# A helical minibinder on the strands of a DUF2158 protein

The starting design is a 75-residue minibinder that lays its first and third helices against the β-strands of its target, a DUF2158 domain-containing protein. All structures and binding effects described here, however plausible, are computed rather than measured.

Target sequence: MTDTTTDTIPATTFSPGDVVMVKSGGPAMTVTAIIADLATLVWFAEEEEVFRIEELPSVALIAVDFDEDDDDAEEPEAEEPEDD

Starting binder: SNYYYRLRRQKRTLIRVIYLLKENLGMPEKEARRLIRMVRRAKDEEELKRVRRKVKDVADELVERIREARLAAAQ

A model of the two together, with the target as the first chain:
């Protein structure tokens, strides 16, 4: 897969605190460290209620954009402020 | 017997999580030492589960603060 893509890839680099997931799927994970191309990831496995730690190549990861300024562009414009 | 090895492995993992939070995500050293002491003192899985929940709460707050700081810096 030649992605690519972009020959000048702007940001496959992650920083501590970023939330990512494996490109093929899986839980959201927090980057805690990056050394060379290897990210140390931590997440809380809710079903088992334990932390997991993995080390995966950054190329296997994709950012999870938690879009907080989305405004929910469609906030319901419910004409009423609350639900009545 | 397997129980004791599993508990020790779970503690080791949690201590490593606390260390990563302290070194890389800004957890204060005093808080990290307190959490590690709680992990080491946990006598069984139920006590360790409570400590893990506390660590998770701290981790969530740290991640949220980093996210907020990045949003502010992007202005």
């Amino acid at each position: 897969m030649t992605d690519t893509t972009t020959d000048t890839i702007p940001a496959t680099t992650f920083s501590p605190g970023d939330v990512v997931m494996v490109k093929s799927g899986g839980p959201a994970m927090t980057v805690t460290a990056i050394i060379a191309d290897l990210a140390t990831l931590v997440w809380f496995a809710e079903e088992e209620e334990v932390f997991r730690i993995e080390e995966l190549p950054s190329v296997a990861l994709i950012a999870v954009d938690f879009d907080e300024d989305d405004d929910d562009a469609e906030e319901p414009e419910a004409e009423e402020p609350e639900d009545d | 017997s397997n129980y004791y090895y599993r508990l020790r492995r779970q503690k080791r993992t949690l201590i490593r999580v606390i260390y990563l939070l302290k070194e890389n995500l800004g957890m204060p050293e005093k808080e990290a030492r307190r959490l590690i002491r709680m992990v080491r003192r946990a006598k069984d899985e139920e006590e360790l589960k409570r400590v893990r929940r506390k660590v998770k709460d701290v981790a969530d707050e740290l991640v949220e603060r980093i996210r907020e700081a990045r949003l502010a810096a992007a202005q």

Helix 1 presents Leu14, Val17 and Leu20 to a largely nonpolar surface formed by target Thr32, Thr40, Val42, Phe51 and Ile53. Helix 3 rests Val55 and Lys56 against target Phe51 and has salt bridges toward either end, from Lys49 to target Glu49 and from Arg70 to target Asp18. Each new design is made from, and compared with, the best so far, called the parent sequence.

## The face of helix 1 and the neighboring rim

For L20F, the model expects binding to fall sharply. Binder Leu20 lies on helix 1 among target Thr32, Thr40 and Ile53, and with phenylalanine in its place the binder cannot be reliably positioned. Both side chains are hydrophobic, so the likely difficulty is shape: a broad, rigid ring may not fit where leucine does.

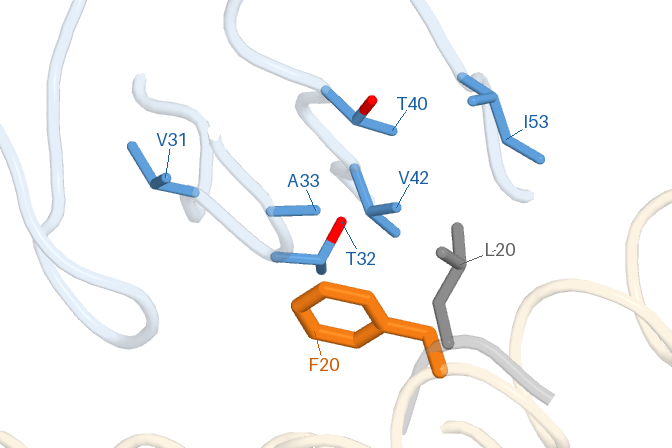
L20F is overlaid on the parent structure, with the old side chain gray, the new one orange and target residues, including Thr32, Thr40 and Ile53, blue. Each close-up shows one of several predicted models, with close polar atoms joined by dashes; the text counts only contacts that most of the models share.

The predicted verdict on N24D with R70W is greatly reduced binding. In the parent sequence, Asn24 hydrogen-bonds to the backbone of target Thr32, while Arg70 bonds to the backbone of target Pro16 and pairs with target Asp18. The new design has no dependable docking arrangement. An aspartate side chain cannot donate a hydrogen bond as asparagine can, and tryptophan cannot form a salt bridge, so either substitution could be responsible.

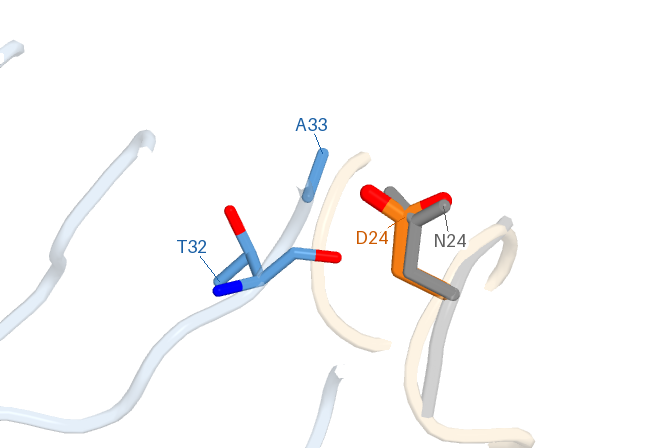
N24D is shown beside target Thr32 and Ala33.

Given V17Q, predicted binding drops steeply. Binder Val17 sits in the middle of the hydrophobic patch, touching target Val42, Phe51 and Ile53, and glutamine leaves the model without a convincing complex. Burying an amide where it has few hydrogen-bonding partners is costly, which probably accounts for the loss.

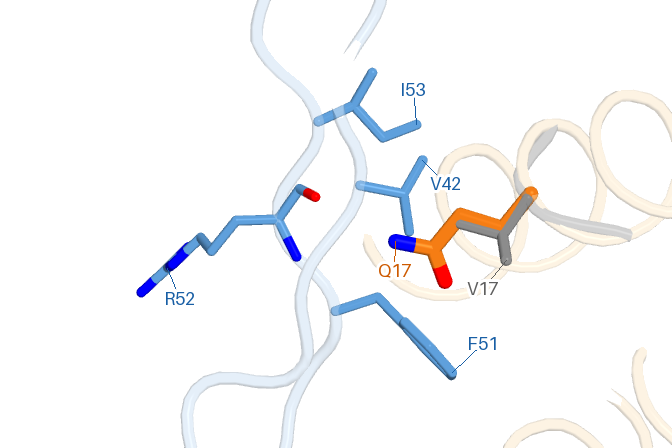
V17Q is superimposed on the parent structure near target Val42, Phe51 and Ile53.

For L21F, the model expects binding to rise. Leu21, on helix 1, makes no persistent contact with the target, whereas phenylalanine reaches target Val42. In this sequence, the ring may help by filling spare room at the edge of the patch. The same exchange thus has opposite effects at adjacent positions, which point about 100 degrees apart on a helix. L21F is carried forward.

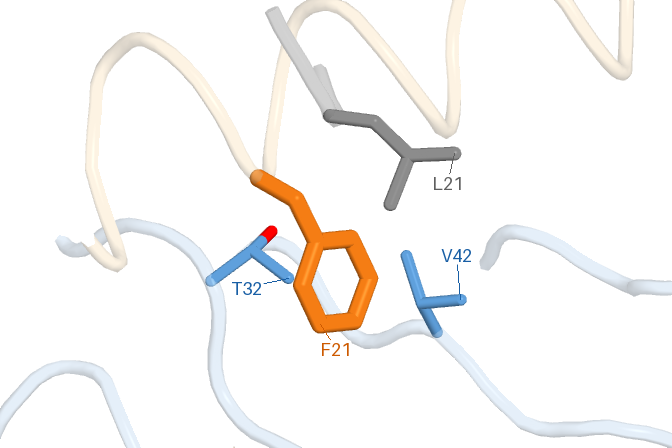
L21F appears with target Thr32 and Val42.

## The polar edges and the hydrophobic center

The computed verdict on K49H is much weaker binding. Lys49, early in helix 3, forms a salt bridge with target Glu49. Histidine still touches and hydrogen-bonds to that glutamate, but the binder shifts, and its Phe21 comes against target Phe51. Being shorter and mostly uncharged at neutral pH, histidine probably cannot reproduce the reach and attraction of lysine.

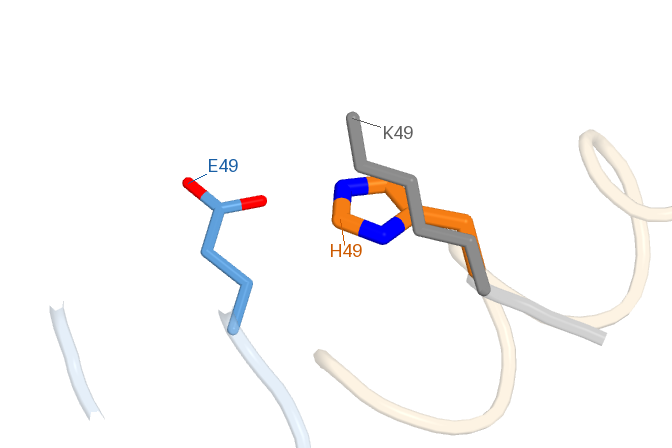
K49H is shown opposite target Glu49.

With L20A and N24S together, modelled binding drops a long way. Both smaller side chains still touch target Thr32, but position 20 gives up target Thr40 and Ile53, and position 24 loses its backbone hydrogen bond. Binder Arg16, Leu25 and Lys56 also lose their packing against target Ile53, Pro16 and Phe51, respectively. New contacts from Phe21 to target Phe51 and from Arg53 to target Glu46 evidently do not compensate. The interface seems to loosen, although the share due to each substitution is unknown.

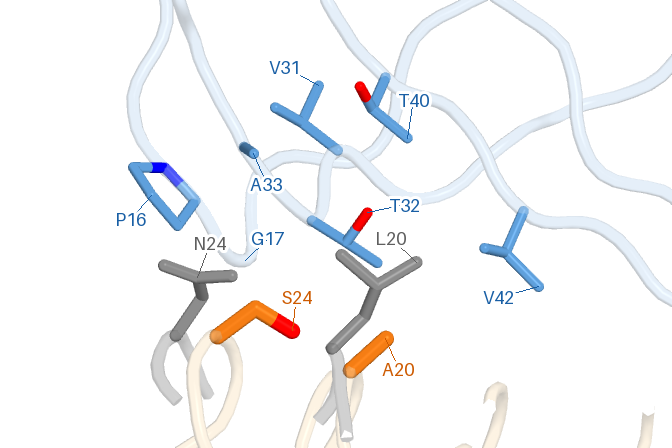
L20A and N24S are shown among target residues including Pro16, Thr32 and Thr40.

For K49N, the model expects binding to fall. Short, neutral asparagine only grazes target Glu49, and the salt bridge disappears. The penalty is milder than with histidine, but both designs suggest that this acidic edge favors a positive charge within reach.

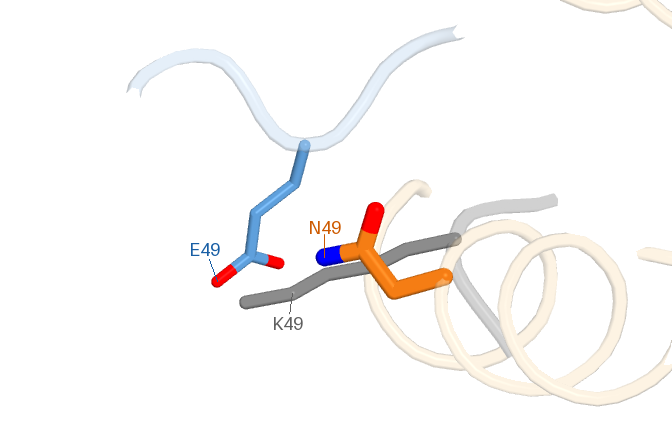
K49N is drawn with target Glu49.

The predicted verdict on R70A is essentially unchanged binding, so the parent sequence keeps its arginine. Alanine, near the end of helix 3, forfeits the bonds to target Pro16 and Asp18, while binder Thr13 gains contact with target Ile53. Polar bonds at a rim often contribute little because water competes for them. The earlier loss with N24D and R70W therefore probably comes from the aspartate, the bulky tryptophan or both, more than from the missing arginine.

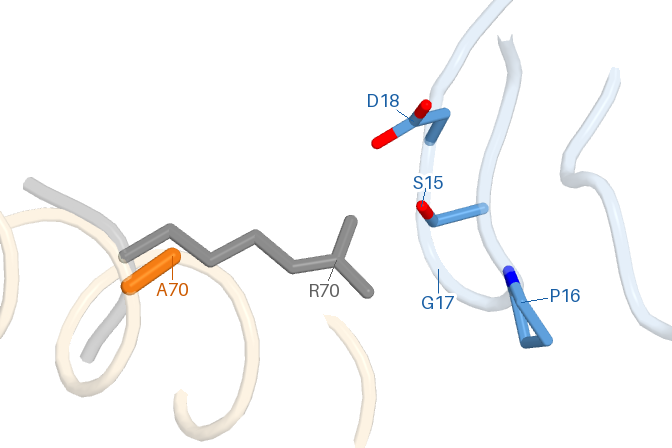
R70A is shown alongside target Ser15, Pro16, Gly17 and Asp18.

Given L14F, computed binding drops sharply. At this helix 1 position, leucine and phenylalanine both lie against target Phe51, and the design even adds contacts from binder Thr13 to target Ile53 and from binder Arg52 to target Glu49. These contacts do not explain the loss, though the larger ring may fit awkwardly.

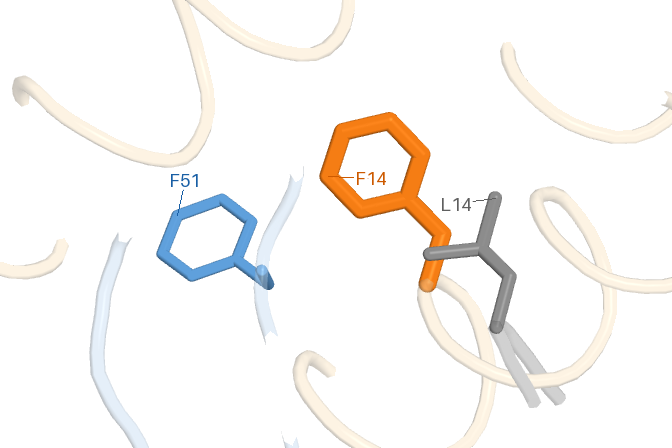
L14F appears next to target Phe51.

## Along helix 3

For A59H with E64R, the model expects binding to rise. Binder Ala59 has no lasting target contact, but histidine reaches across to hydrogen-bond with target Thr30, and binder Phe21 now meets target Phe51. Position 64 stays clear of the target before and after. His59 offers the more visible explanation, yet replacing glutamate with arginine could also suit so acidic a target at longer range. The effects cannot be separated, and both substitutions are carried forward.

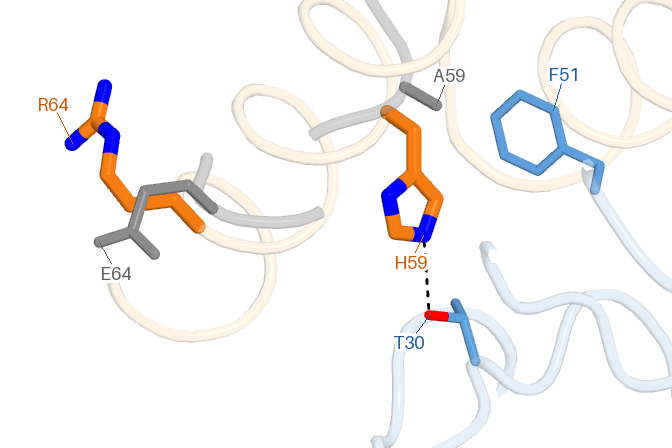
A59H and E64R are shown with target Thr30 and Phe51.

The modelled verdict on V63A is greatly reduced binding. Binder Val63 only brushes target Gly17, Val19 and Thr30, and alanine maintains no contact there. So small a change in contacts hardly explains so large a loss. Valine may exclude water or support nearby binder side chains.

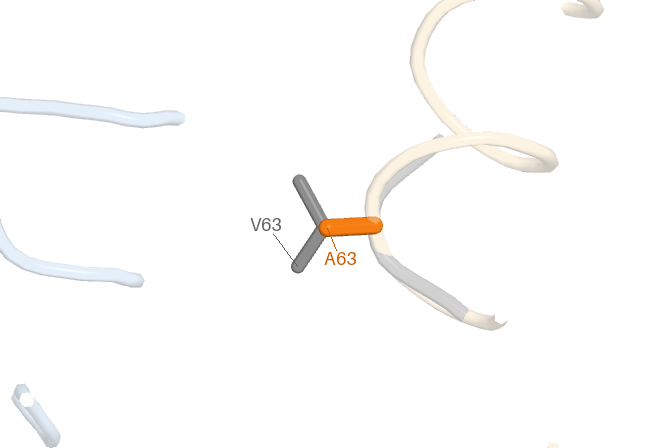
V63A is shown with the parent binder overlaid on the new arrangement and no target residue near enough to draw.

Given R52A, predicted binding rises. Binder Arg52 hydrogen-bonds to the backbone of target Glu49 and lies against target Val50 and Phe51, whereas alanine merely skims target Phe44, Glu49 and Phe51. Other binder residues gain, however: Arg53 forms a salt bridge with target Glu49, Lys49 settles against that same residue, and Thr13 meets target Ile53. Removing a long side chain may let its neighbors engage the target more favorably. R52A joins the parent sequence.

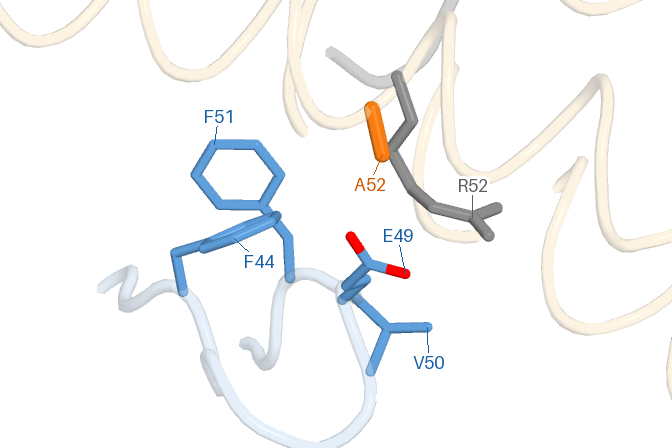
R52A is drawn with target Phe44, Glu49, Val50 and Phe51.

## Around the target's aromatic residues

For R53L with K56I, the model expects binding to fall steeply. Binder Arg53 lies on target Phe44 and forms salt bridges with target Glu46 and Glu49, all of which leucine loses. Isoleucine preserves the contacts of Lys56 with target Phe44 and Phe51. Elsewhere, binder Gln10, Leu20 and Ala52 gain packing, while Phe21 leaves target Phe51. The lost charge pairing is a plausible cause, but β-branched isoleucine could also sit poorly, and both substitutions remove positive charge.

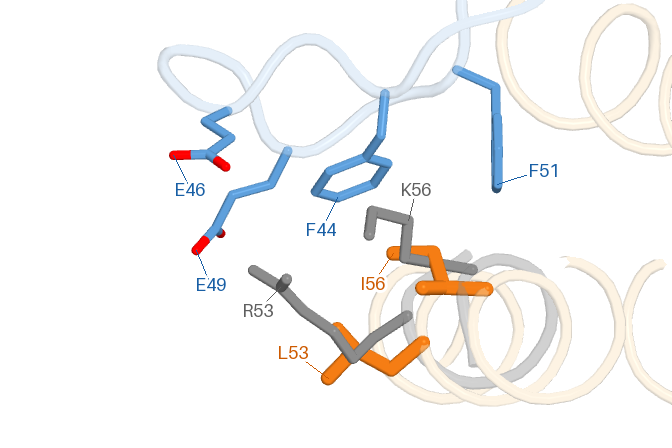
R53L and K56I are shown facing target Phe44, Glu46, Glu49 and Phe51.

The predicted verdict on F21H is roughly unchanged binding, and the substitution is not kept. Binder Phe21 now rests on target Thr32, Val42 and Phe51, while histidine makes only glancing contact with Thr32 and Val42. Binder Val17 also loses target Val42, but His59 gains target Phe51, which may offset the losses.

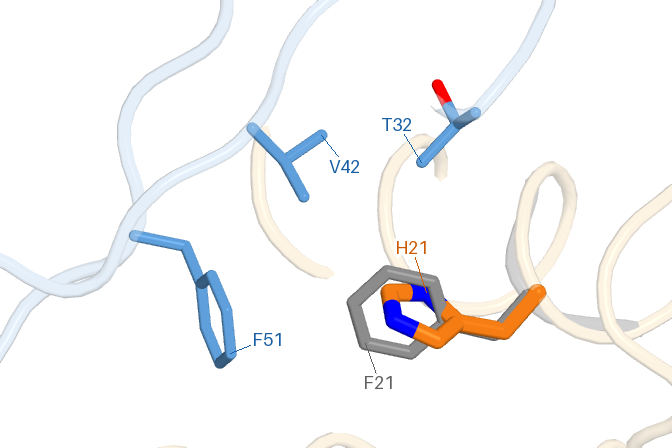
F21H appears with target Thr32, Val42 and Phe51.

Given F21V, computed binding again stays about level. Valine keeps none of the ring's target contacts, binder Val17 parts from target Val42, and Asn24 loses its hydrogen bond to target Thr32. Once more, binder His59 picks up target Phe51. Although phenylalanine improves on leucine in the starting design, the ring seems dispensable in this later sequence, perhaps because His59 can cover nearby surface. The parent sequence retains Phe21.

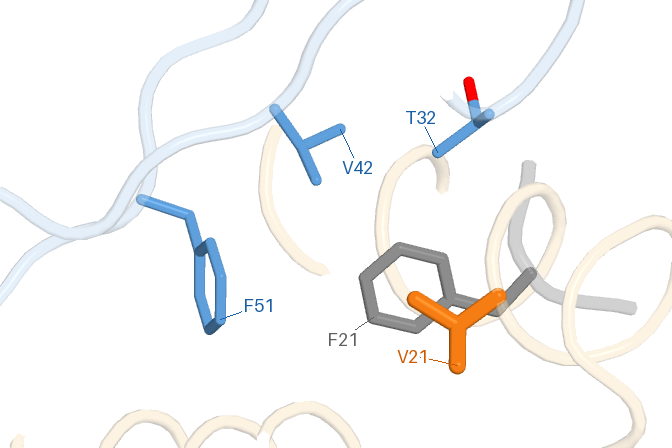
F21V is shown near target Thr32, Val42 and Phe51.

For Q10H with K56M, the model expects binding to fall greatly. Gln10, on helix 1, has only a faint contact with target Val50, while Lys56 lies across target Phe44 and Phe51. With both replaced, no trustworthy placement emerges. Lysine offers aromatic rings a hydrocarbon chain and a positive charge, and methionine lacks the charge. That makes position 56 the likelier source, but no design changes it alone.

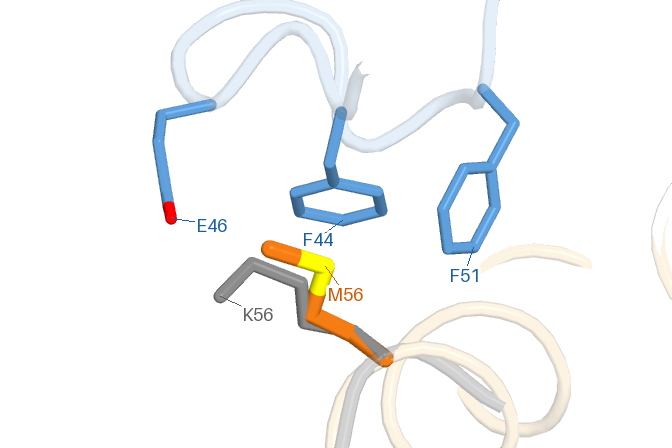
K56M is overlaid on the parent structure beside target Phe44, Glu46 and Phe51.

## The interface as a whole

The best design carries L21F, R52A, A59H and E64R. It is predicted to bind far better than the starting design, and its interface is modelled with confidence.

Final binder: SNYYYRLRRQKRTLIRVIYLFKENLGMPEKEARRLIRMVRRAKDEEELKRVARKVKDVHDELVRRIREARLAAAQ

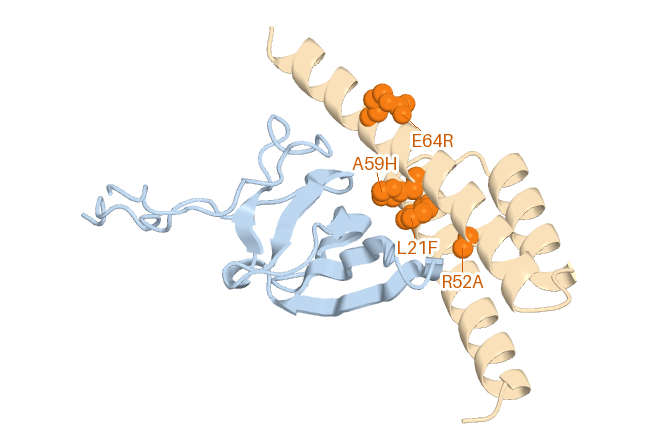
The final complex is shown with the target pale blue, the binder pale orange and the side chains that differ from the start as orange spheres.

The predictions favor a center of closely fitting aliphatic side chains: binder Leu14, Val17 and Leu20 on the surface running from target Phe51 to Thr32. Phenylalanine at 14 or 20 and glutamine at 17 are best avoided, as is shrinking Leu20 and Asn24 together. Position 21 accepts phenylalanine, with histidine and valine about as good in the final sequence. Val63 is worth keeping despite its light contact.

Around that center, the predictions favor long, positively charged side chains facing target Phe44, Glu46 and Glu49. The evidence is direct for binder Lys49 and comes only from paired substitutions for Arg53 and Lys56. Charge must be well placed, since binder position 52 does better with alanine than with arginine, and Arg70 can give way to alanine at little predicted cost. His59, hydrogen-bonded to target Thr30, is favored in combination with Arg64.